Q: What surface does the binder cover on this target, a phage tail protein from Enterobacteriaceae?
Target sequence: MAGPVADKPEAGVIYAQSYKENVYQGAHGNESVIEGFIELNGAPTGTEVRLLRLPIGMRINSVQITTDGIGAGATVTIKSGDHELVHADDVHAKVTHHFVVEPYSTLTDGEVLTATVDCVSATGKLNVLVRYSVVGY
Starting nanobody: QVQLQESGGGLVEAGGSLRLSCLGSGLISSFNNVGWFRQAPGKEREFVASIAGKDDYTNYADSVKGRFTISRDNAKNTVYLQMSSLKPEDTAVYYCAGSRPGRRQVWGQGTQVTVSS

This is the structural model for those sequences.
């Protein structure tokens, strides 16, 4: 019998459980947005901007930061309550940054979305958009 | 504990130049940014210029653009404000300030600049 062994391992098809359970797209819920904004005018470093109060059970999937520039070397940190979503994003110049984060569900009703700005004289517009889903109980 | 100390102030005639220095007791590059502010008698302290701690990005107040230049020399651990085409309106005490993440702003003690007409 010539040639190699007939039954070599080959790439095949594996079916994920999601493929087997393949339900209409709405079974995973919808994604919505909420945004907060502020115009800073010479704010000192460490200024905490309170952007929004969020309802409990909001699963935050991503954060978008848009600015016209806050100042040389400026950074911003985004939190929901005590949970850090974005660490020290560079906002010195006009930019839009999008962060896909590890999903985080708000723990309390009225949980505060904050932006902490580190710049000697923070000046400029800052917009923070949160993409979220409400997944029930 | 990082401290900032200004020097280089003095009396100068209108149209003249001065260079201010801001020396750090610790590494200047440890600040996100370092800036200059000024306060004339009876006025609020106002922003003049800033420079990032680790790159060369700068910002200037409109009133000084084209006349003042901020720079950093990491080897000397110093931030400079080169002032040119000075006007009597530039008369003030000039302060250096630095920003660090999660910390209060650090201020120097100030240096007097007087521009005579």
């Amino acid at each position: 019998m010539a040639g190699p062994v007939a039954d070599k391992p080959e790439a095949g098809v594996i079916y994920a459980q999601s493929y087997k359970e393949n339900v209409y797209q709405g079974a995973h819920g919808n994604e919505s947005v909420i945004e907060g904004f502020i115009e800073l005018n010479g704010a000192p470093t460490g200024t905490e901007v309170r952007l929004l109060r969020l309802p409990i059970g909001m699963r935050i999937n991503s954060v978008q930061i848009t600015t016209d520039g806050i100042g040389a070397g400026a950074t911003v940190t985004i939190k929901s309550g005590d949970h850090e979503l974005v660490h020290a994003d560079d906002v010195h110049a006009k930019v839009t940054h999008h962060f896909v984060v590890e999903p985080y569900s708000t723990l309390t009703d009225g949980e505060v979305l904050t932006a902490t700005v580190d710049c000697v004289s923070a000046t400029g517009k800052l917009n923070v958009l949160v993409r979220y889903s409400v997944v029930g109980y | 504990q990082v401290q900032l100390q200004e020097s280089g102030g003095g009396l100068v005639e209108a149209g003249g130049s001065l260079r201010l220095s801001c020396l750090g007791s610790g590494l200047i590059s440890s600040f996100n940014n370092v800036g200059w502010f000024r306060q004339a008698p009876g006025k609020e302290r106002e922003f003049v210029a800033s420079i990032a701690g680790k790159d060369d990005y700068t910002n200037y107040a409109d009133s000084v653009k084209g006349r003042f230049t901020i720079s950093r020399d990491n080897a000397k651990n110093t931030v400079y404000l080169q002032m040119s085409s000075l006007k009597p309106e530039d008369t003030a005490v000039y302060y250096c300030a630095g920003s660090r993440p999660g910390r209060r702003q650090v201020w120097g003690q100030g240096t007097q600049v007087t521009v005579s007409s």

A: It covers a patch made mostly of target loops: Thr45, the stretch around Gly71 and Ala72, His92, and Cys119 to Ser121, with the strand residues Thr75 and Asp118 alongside. All three of the nanobody's CDR loops and part of its framework meet this patch. Numbering runs sequentially along each chain, with no antibody scheme. The structures here are computed, so every effect on binding is a prediction.

Q: The starting nanobody is the parent sequence. What does S50T/A52R do to it?

A: It comes out far behind in the prediction, with no reliable bound structure. In the parent's CDR2, Ala52 rests against the target's Ala72, while Ser50 grazes Ala72 and Val120. Arginine may be too long for that spot, though the threonine could also contribute.

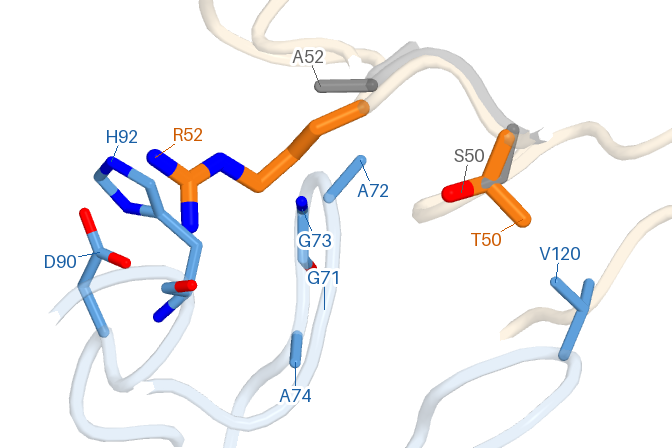
S50T/A52R near the target's Gly71, Ala72 and Val120, with old side chains gray, new ones orange and target residues blue. Here and below, any dashes link polar atoms that lie close in one sampled model; a bond that most other predictions lack is treated as absent in the text.

Q: How does G35I/S99T fare?

A: It is a large predicted loss. The binder's Gly35 brushes the target's Val120, and Ser99 in CDR3 hydrogen-bonds to Thr45 while lying against Cys119 and Val120. Both substitutions add branched side chains near Val120, so crowding may be why the model cannot place the variant confidently.

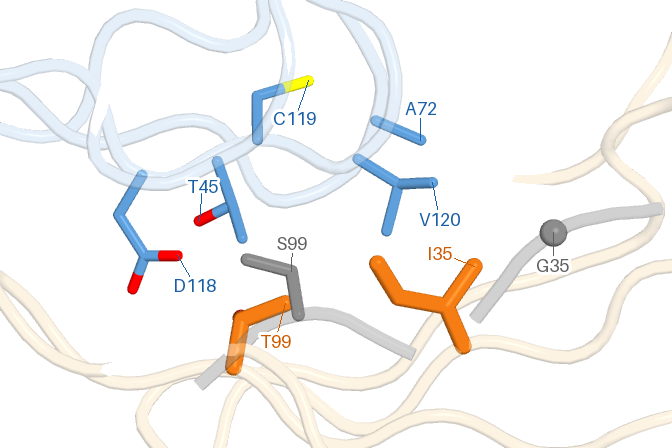
G35I/S99T with the target's Thr45, Cys119 and Val120.

Q: And G35L/P101E?

A: This also falls far behind in the prediction, and its placement is uncertain. Leucine again puts bulk where glycine has no side chain. Replacing Pro101, which skims the target's Asp118, with glutamate may also loosen CDR3 and bring like charges together.

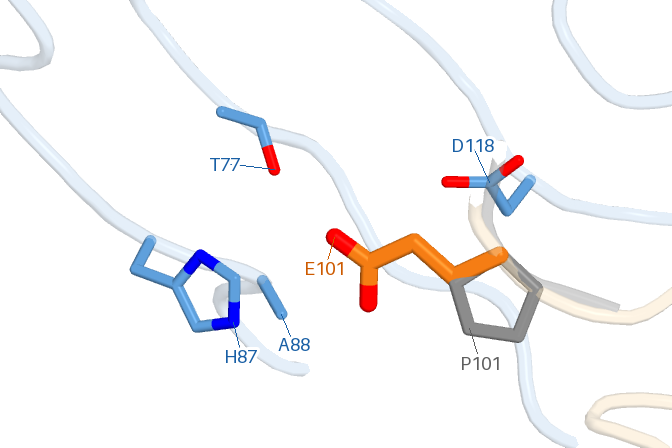
P101E near the target's Thr77 and Asp118.

Q: What happens with S99H/R104Q?

A: The predicted loss is large, and no dependable complex emerges. A histidine ring may not fit where the binder's Ser99 nestles among the target's Thr45, Cys119 and Val120. Arg104 only grazes Thr45, but its share of the effect is unknown.

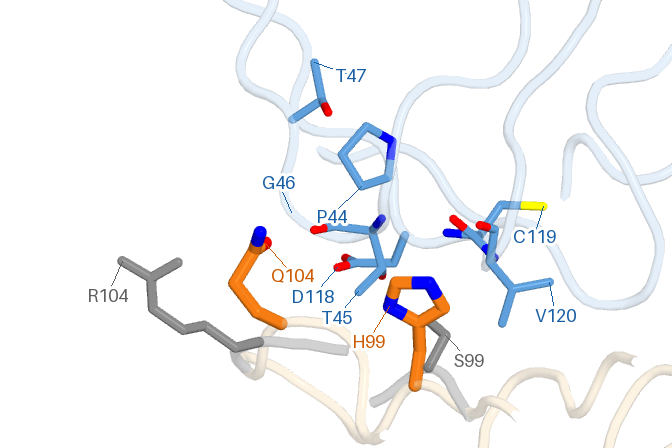
S99H/R104Q beside the target's Thr45, Cys119 and Val120.

Q: What about N32H/S50I?

A: The pair comes out well behind in the prediction, without a settled binding position. Asn32 in CDR1 lightly touches the target's Gly73, Thr75 and Asp118, and Ser50 is similarly peripheral. Both replacements are bigger, but such faint contacts do not explain the result.

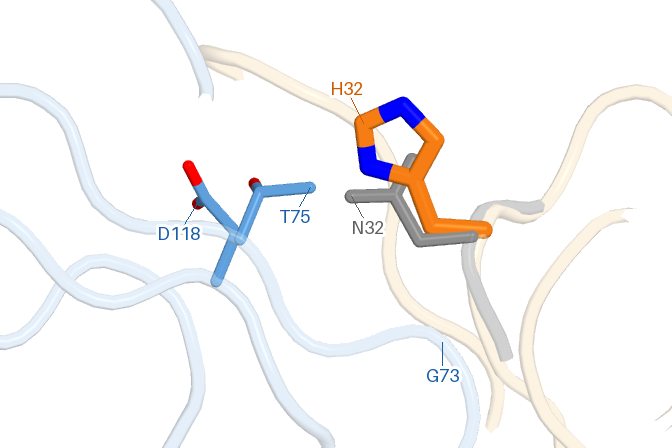
N32H with the target's Gly73, Thr75 and Asp118.

Q: How does the round with G98Q/R100Y go?

A: It brings a large predicted loss and no trustworthy docked structure. The binder's Gly98 just reaches the target's Val120, and Arg100 skirts Thr45 and Asp118. Glutamine may need room that glycine does not, while tyrosine removes a positive charge near an acidic residue.

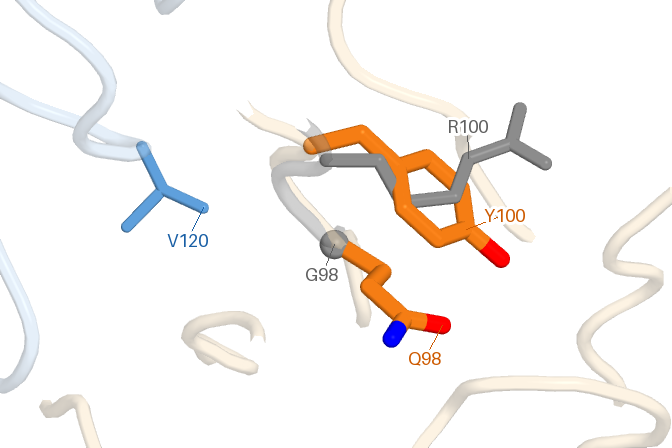
G98Q/R100Y near the target's Val120.

Q: What does N33F/N59Q do?

A: The variant trails far behind in the prediction and cannot be positioned reliably. The binder's Asn33 hydrogen-bonds to the backbone of the target's Ala72 and Val120, and Asn59 to that of Ala72. Phenylalanine's ring cannot make such bonds, and glutamine's extra length may misplace its amide.

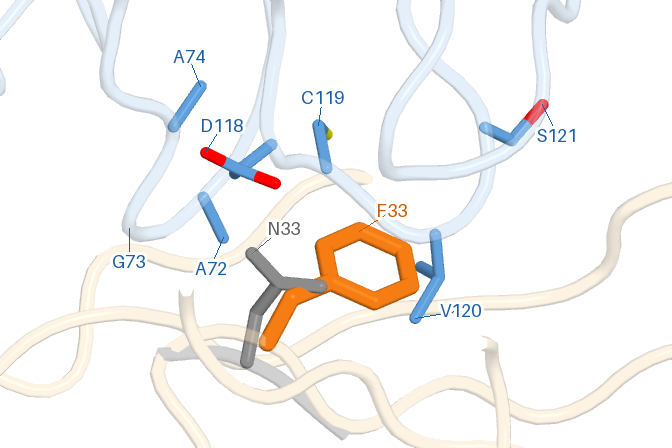
N33F among the target's Ala72, Cys119 and Val120.

Q: And S50D/Q105M?

A: The result is a large predicted loss, with the bound arrangement in doubt. Gln105 in CDR3 lies against the target's Thr45 and Val120 and hydrogen-bonds to the latter's backbone. Methionine lacks the amide for that, and Asp50 may put an unpaired charge beside nonpolar target side chains.

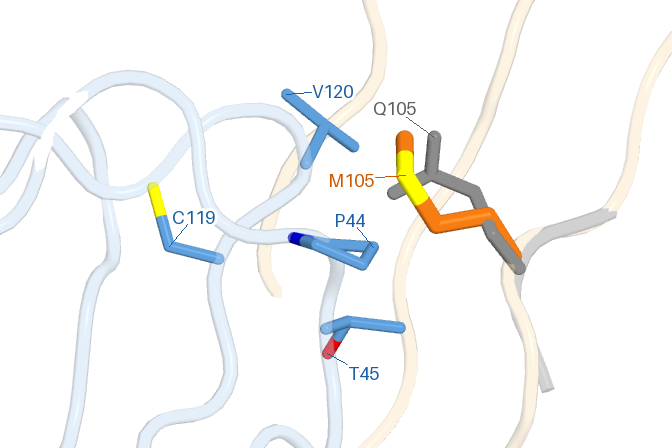
Q105M beside the target's Thr45 and Val120.

Q: How does N33D/T58I fare?

A: It comes out far ahead in the prediction and becomes the parent sequence. Asp33 still sits against the target's Ala72, Cys119 and Val120, keeping the hydrogen bond to Val120's backbone but giving up the one to Ala72. Ile58, like the threonine before it, only brushes Ala72.

Elsewhere, the binder's Asn32 now presses on the target's Gly73 and hydrogen-bonds to Thr75. Gln105 gains a bond to Thr45's backbone, while Ser99 loses its bond to that residue. This suggests the loops settle into a closer fit, though neither substitution can be credited alone.

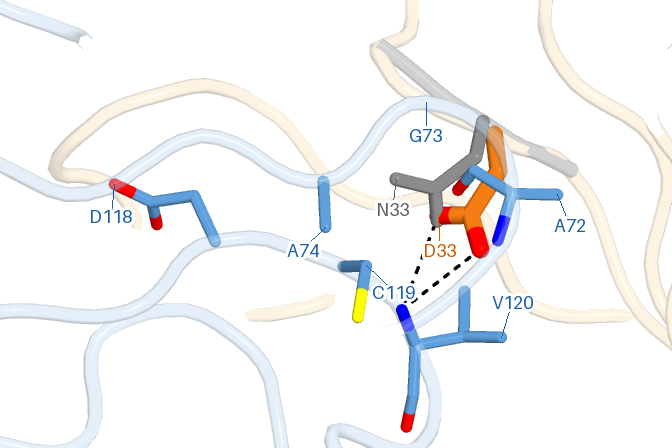
N33D among the target's Ala72, Cys119 and Val120.

Q: What happens with N59V/R100K?

A: It is a predicted gain, and both substitutions join the parent sequence. The binder's Asn59 hydrogen-bonds to the target's Ala72 backbone, whereas Val59 leans on Gly71, whose lack of a side chain may let a compact nonpolar group approach. Lys100 keeps arginine's charge and its light touch on Thr45 and Asp118, and neighboring Pro101 now rests on Asp118. Either substitution could be responsible.

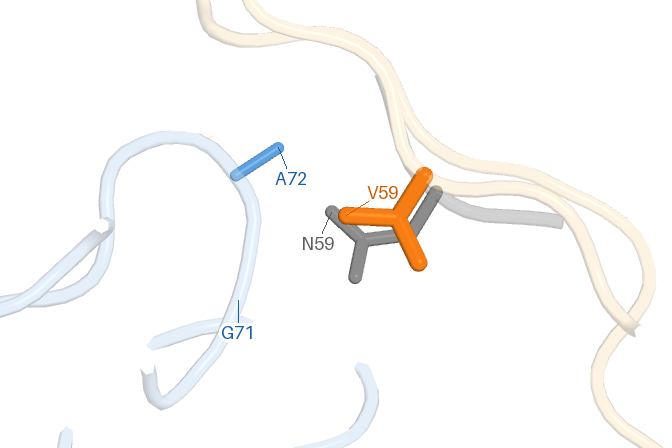
N59V with the target's Gly71 and Ala72.

Q: What about V59S/Q105W?

A: Against the new parent it is a large predicted loss, with no convincing complex. Serine offers less nonpolar surface to the target's Gly71. Tryptophan is much bulkier than the binder's Gln105 and is unlikely to reproduce its hydrogen bonds to the backbone of Thr45 and Val120.

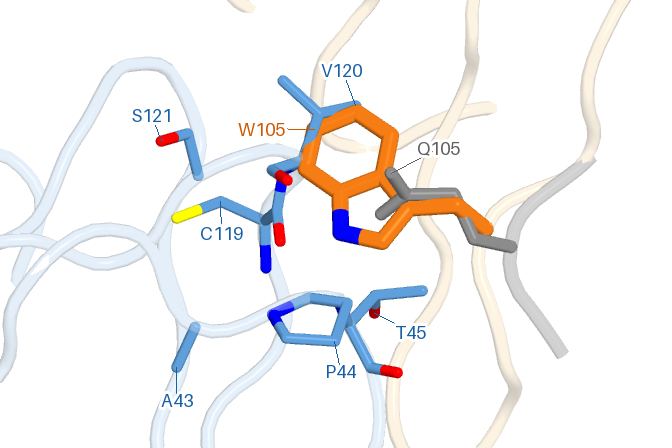
Q105W beside the target's Thr45, Val120 and Ser121.

Q: And the round with N32A/D33F?

A: It lands far behind in the prediction, its placement unresolved. In the parent, Asn32 hydrogen-bonds to the target's Thr75 and to the backbone of Gly73 and Asp118, while Asp33 bonds to Val120's backbone. Neither new side chain can do this, so CDR1 probably loses its polar anchoring.

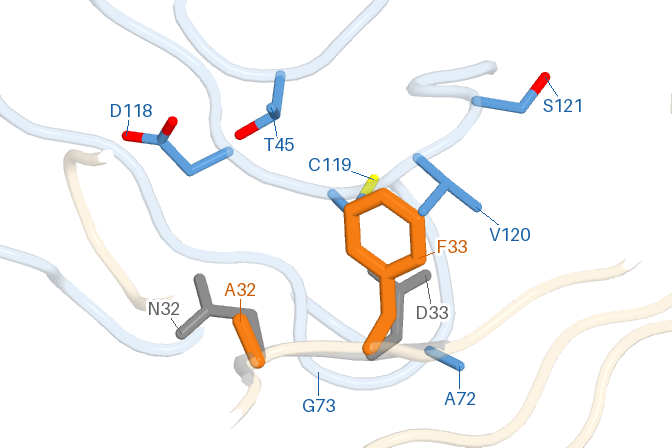
N32A/D33F with the target's Gly73, Asp118 and Val120.

Q: How does G35M/G98W fare?

A: The predicted loss is large, and the model finds no firm binding position. Both binder glycines just touch the target's Val120. Larger residues may fill the space that valine needs, or disturb the nanobody's own fold.

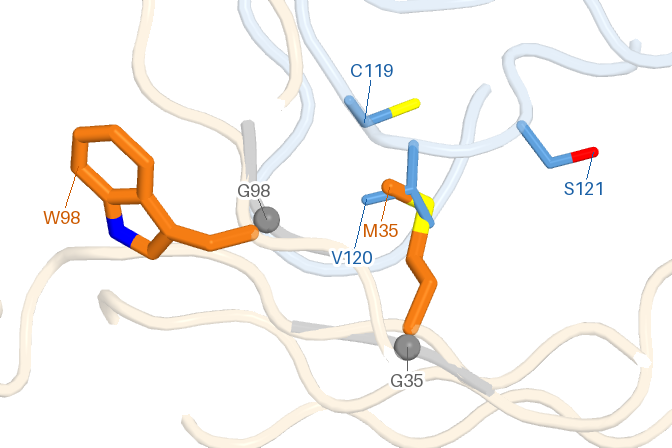
G35M/G98W near the target's Cys119, Val120 and Ser121.

Q: What does N32Y/G98L do?

A: It comes out far behind in the prediction, with no credible bound structure. Tyrosine is probably too long to recreate the bonds from the binder's Asn32 to the target's Gly73, Thr75 and Asp118. Leucine, like glutamine and tryptophan at position 98, adds bulk near Val120.

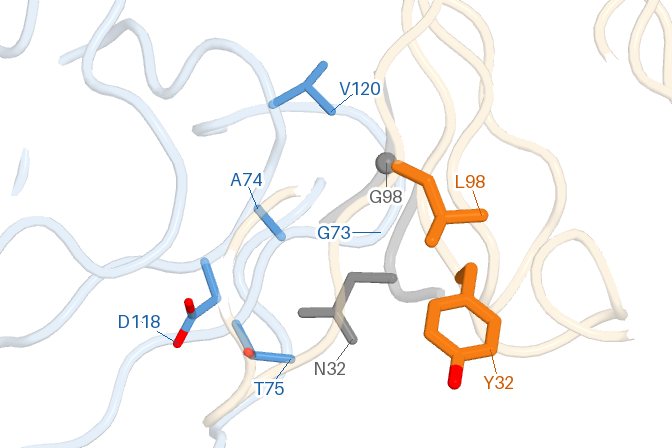
N32Y/G98L with the target's Gly73, Thr75, Asp118 and Val120.

Q: What about D33N/R103Y?

A: This is a large predicted loss, and the variant cannot be placed with confidence. The binder's Asp33 bonds to the target's Val120 backbone, but so does asparagine in the starting design, and Arg103 only skims Thr45. The contacts leave the result unexplained, and the charge change at either position could matter.

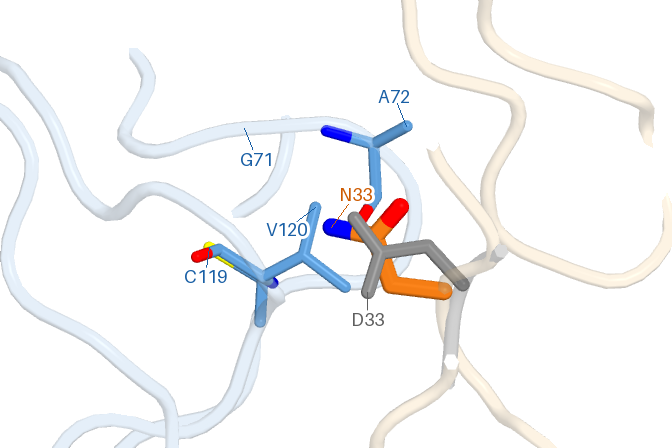
D33N near the target's Ala72, Cys119 and Val120.

Q: Which design is best overall?

A: The one carrying N33D/T58I/N59V/R100K, which comes out far ahead of the start in the prediction and has a confidently modeled interface.
Final sequence: QVQLQESGGGLVEAGGSLRLSCLGSGLISSFNDVGWFRQAPGKEREFVASIAGKDDYIVYADSVKGRFTISRDNAKNTVYLQMSSLKPEDTAVYYCAGSKPGRRQVWGQGTQVTVSS

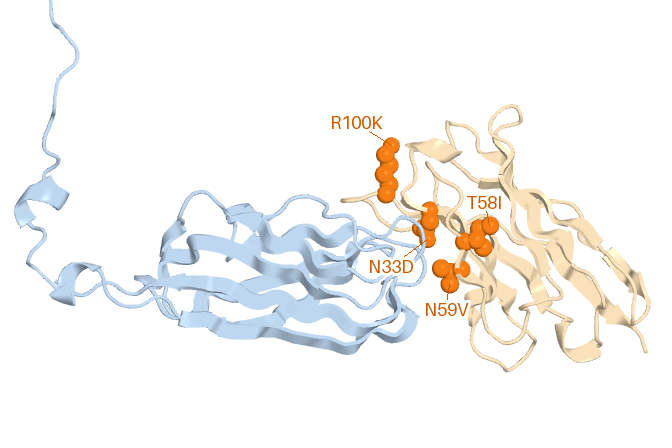
The final complex, with the target pale blue, the binder pale orange and side chains that differ from the start as orange spheres.

Q: What does this target want from a binder?

A: The predictions favor compact side chains around the target's Val120, with polar groups that reach its loop backbones. On the binder, Asn32 bonds to Gly73, Thr75 and Asp118, Asp33 to Val120, and Gln105 to Thr45 and Val120. Small Ala52 and Ser99 fit against Ala72 and Val120 respectively, while nonpolar Val59 and Pro101 meet Gly71 and Asp118. The aromatic contacts come from framework Phe37 and Phe47 at Ser121, and Tyr57 at Ala72 and His92. Ile58 and Lys100 accompany the predicted gains but make little contact.

The predictions argue against adding bulk at binder positions 35, 50, 52, 98 and 99, placing rings at 32 or 33, or removing the amide at 105. Since every round pairs two substitutions, each of these preferences remains an inference.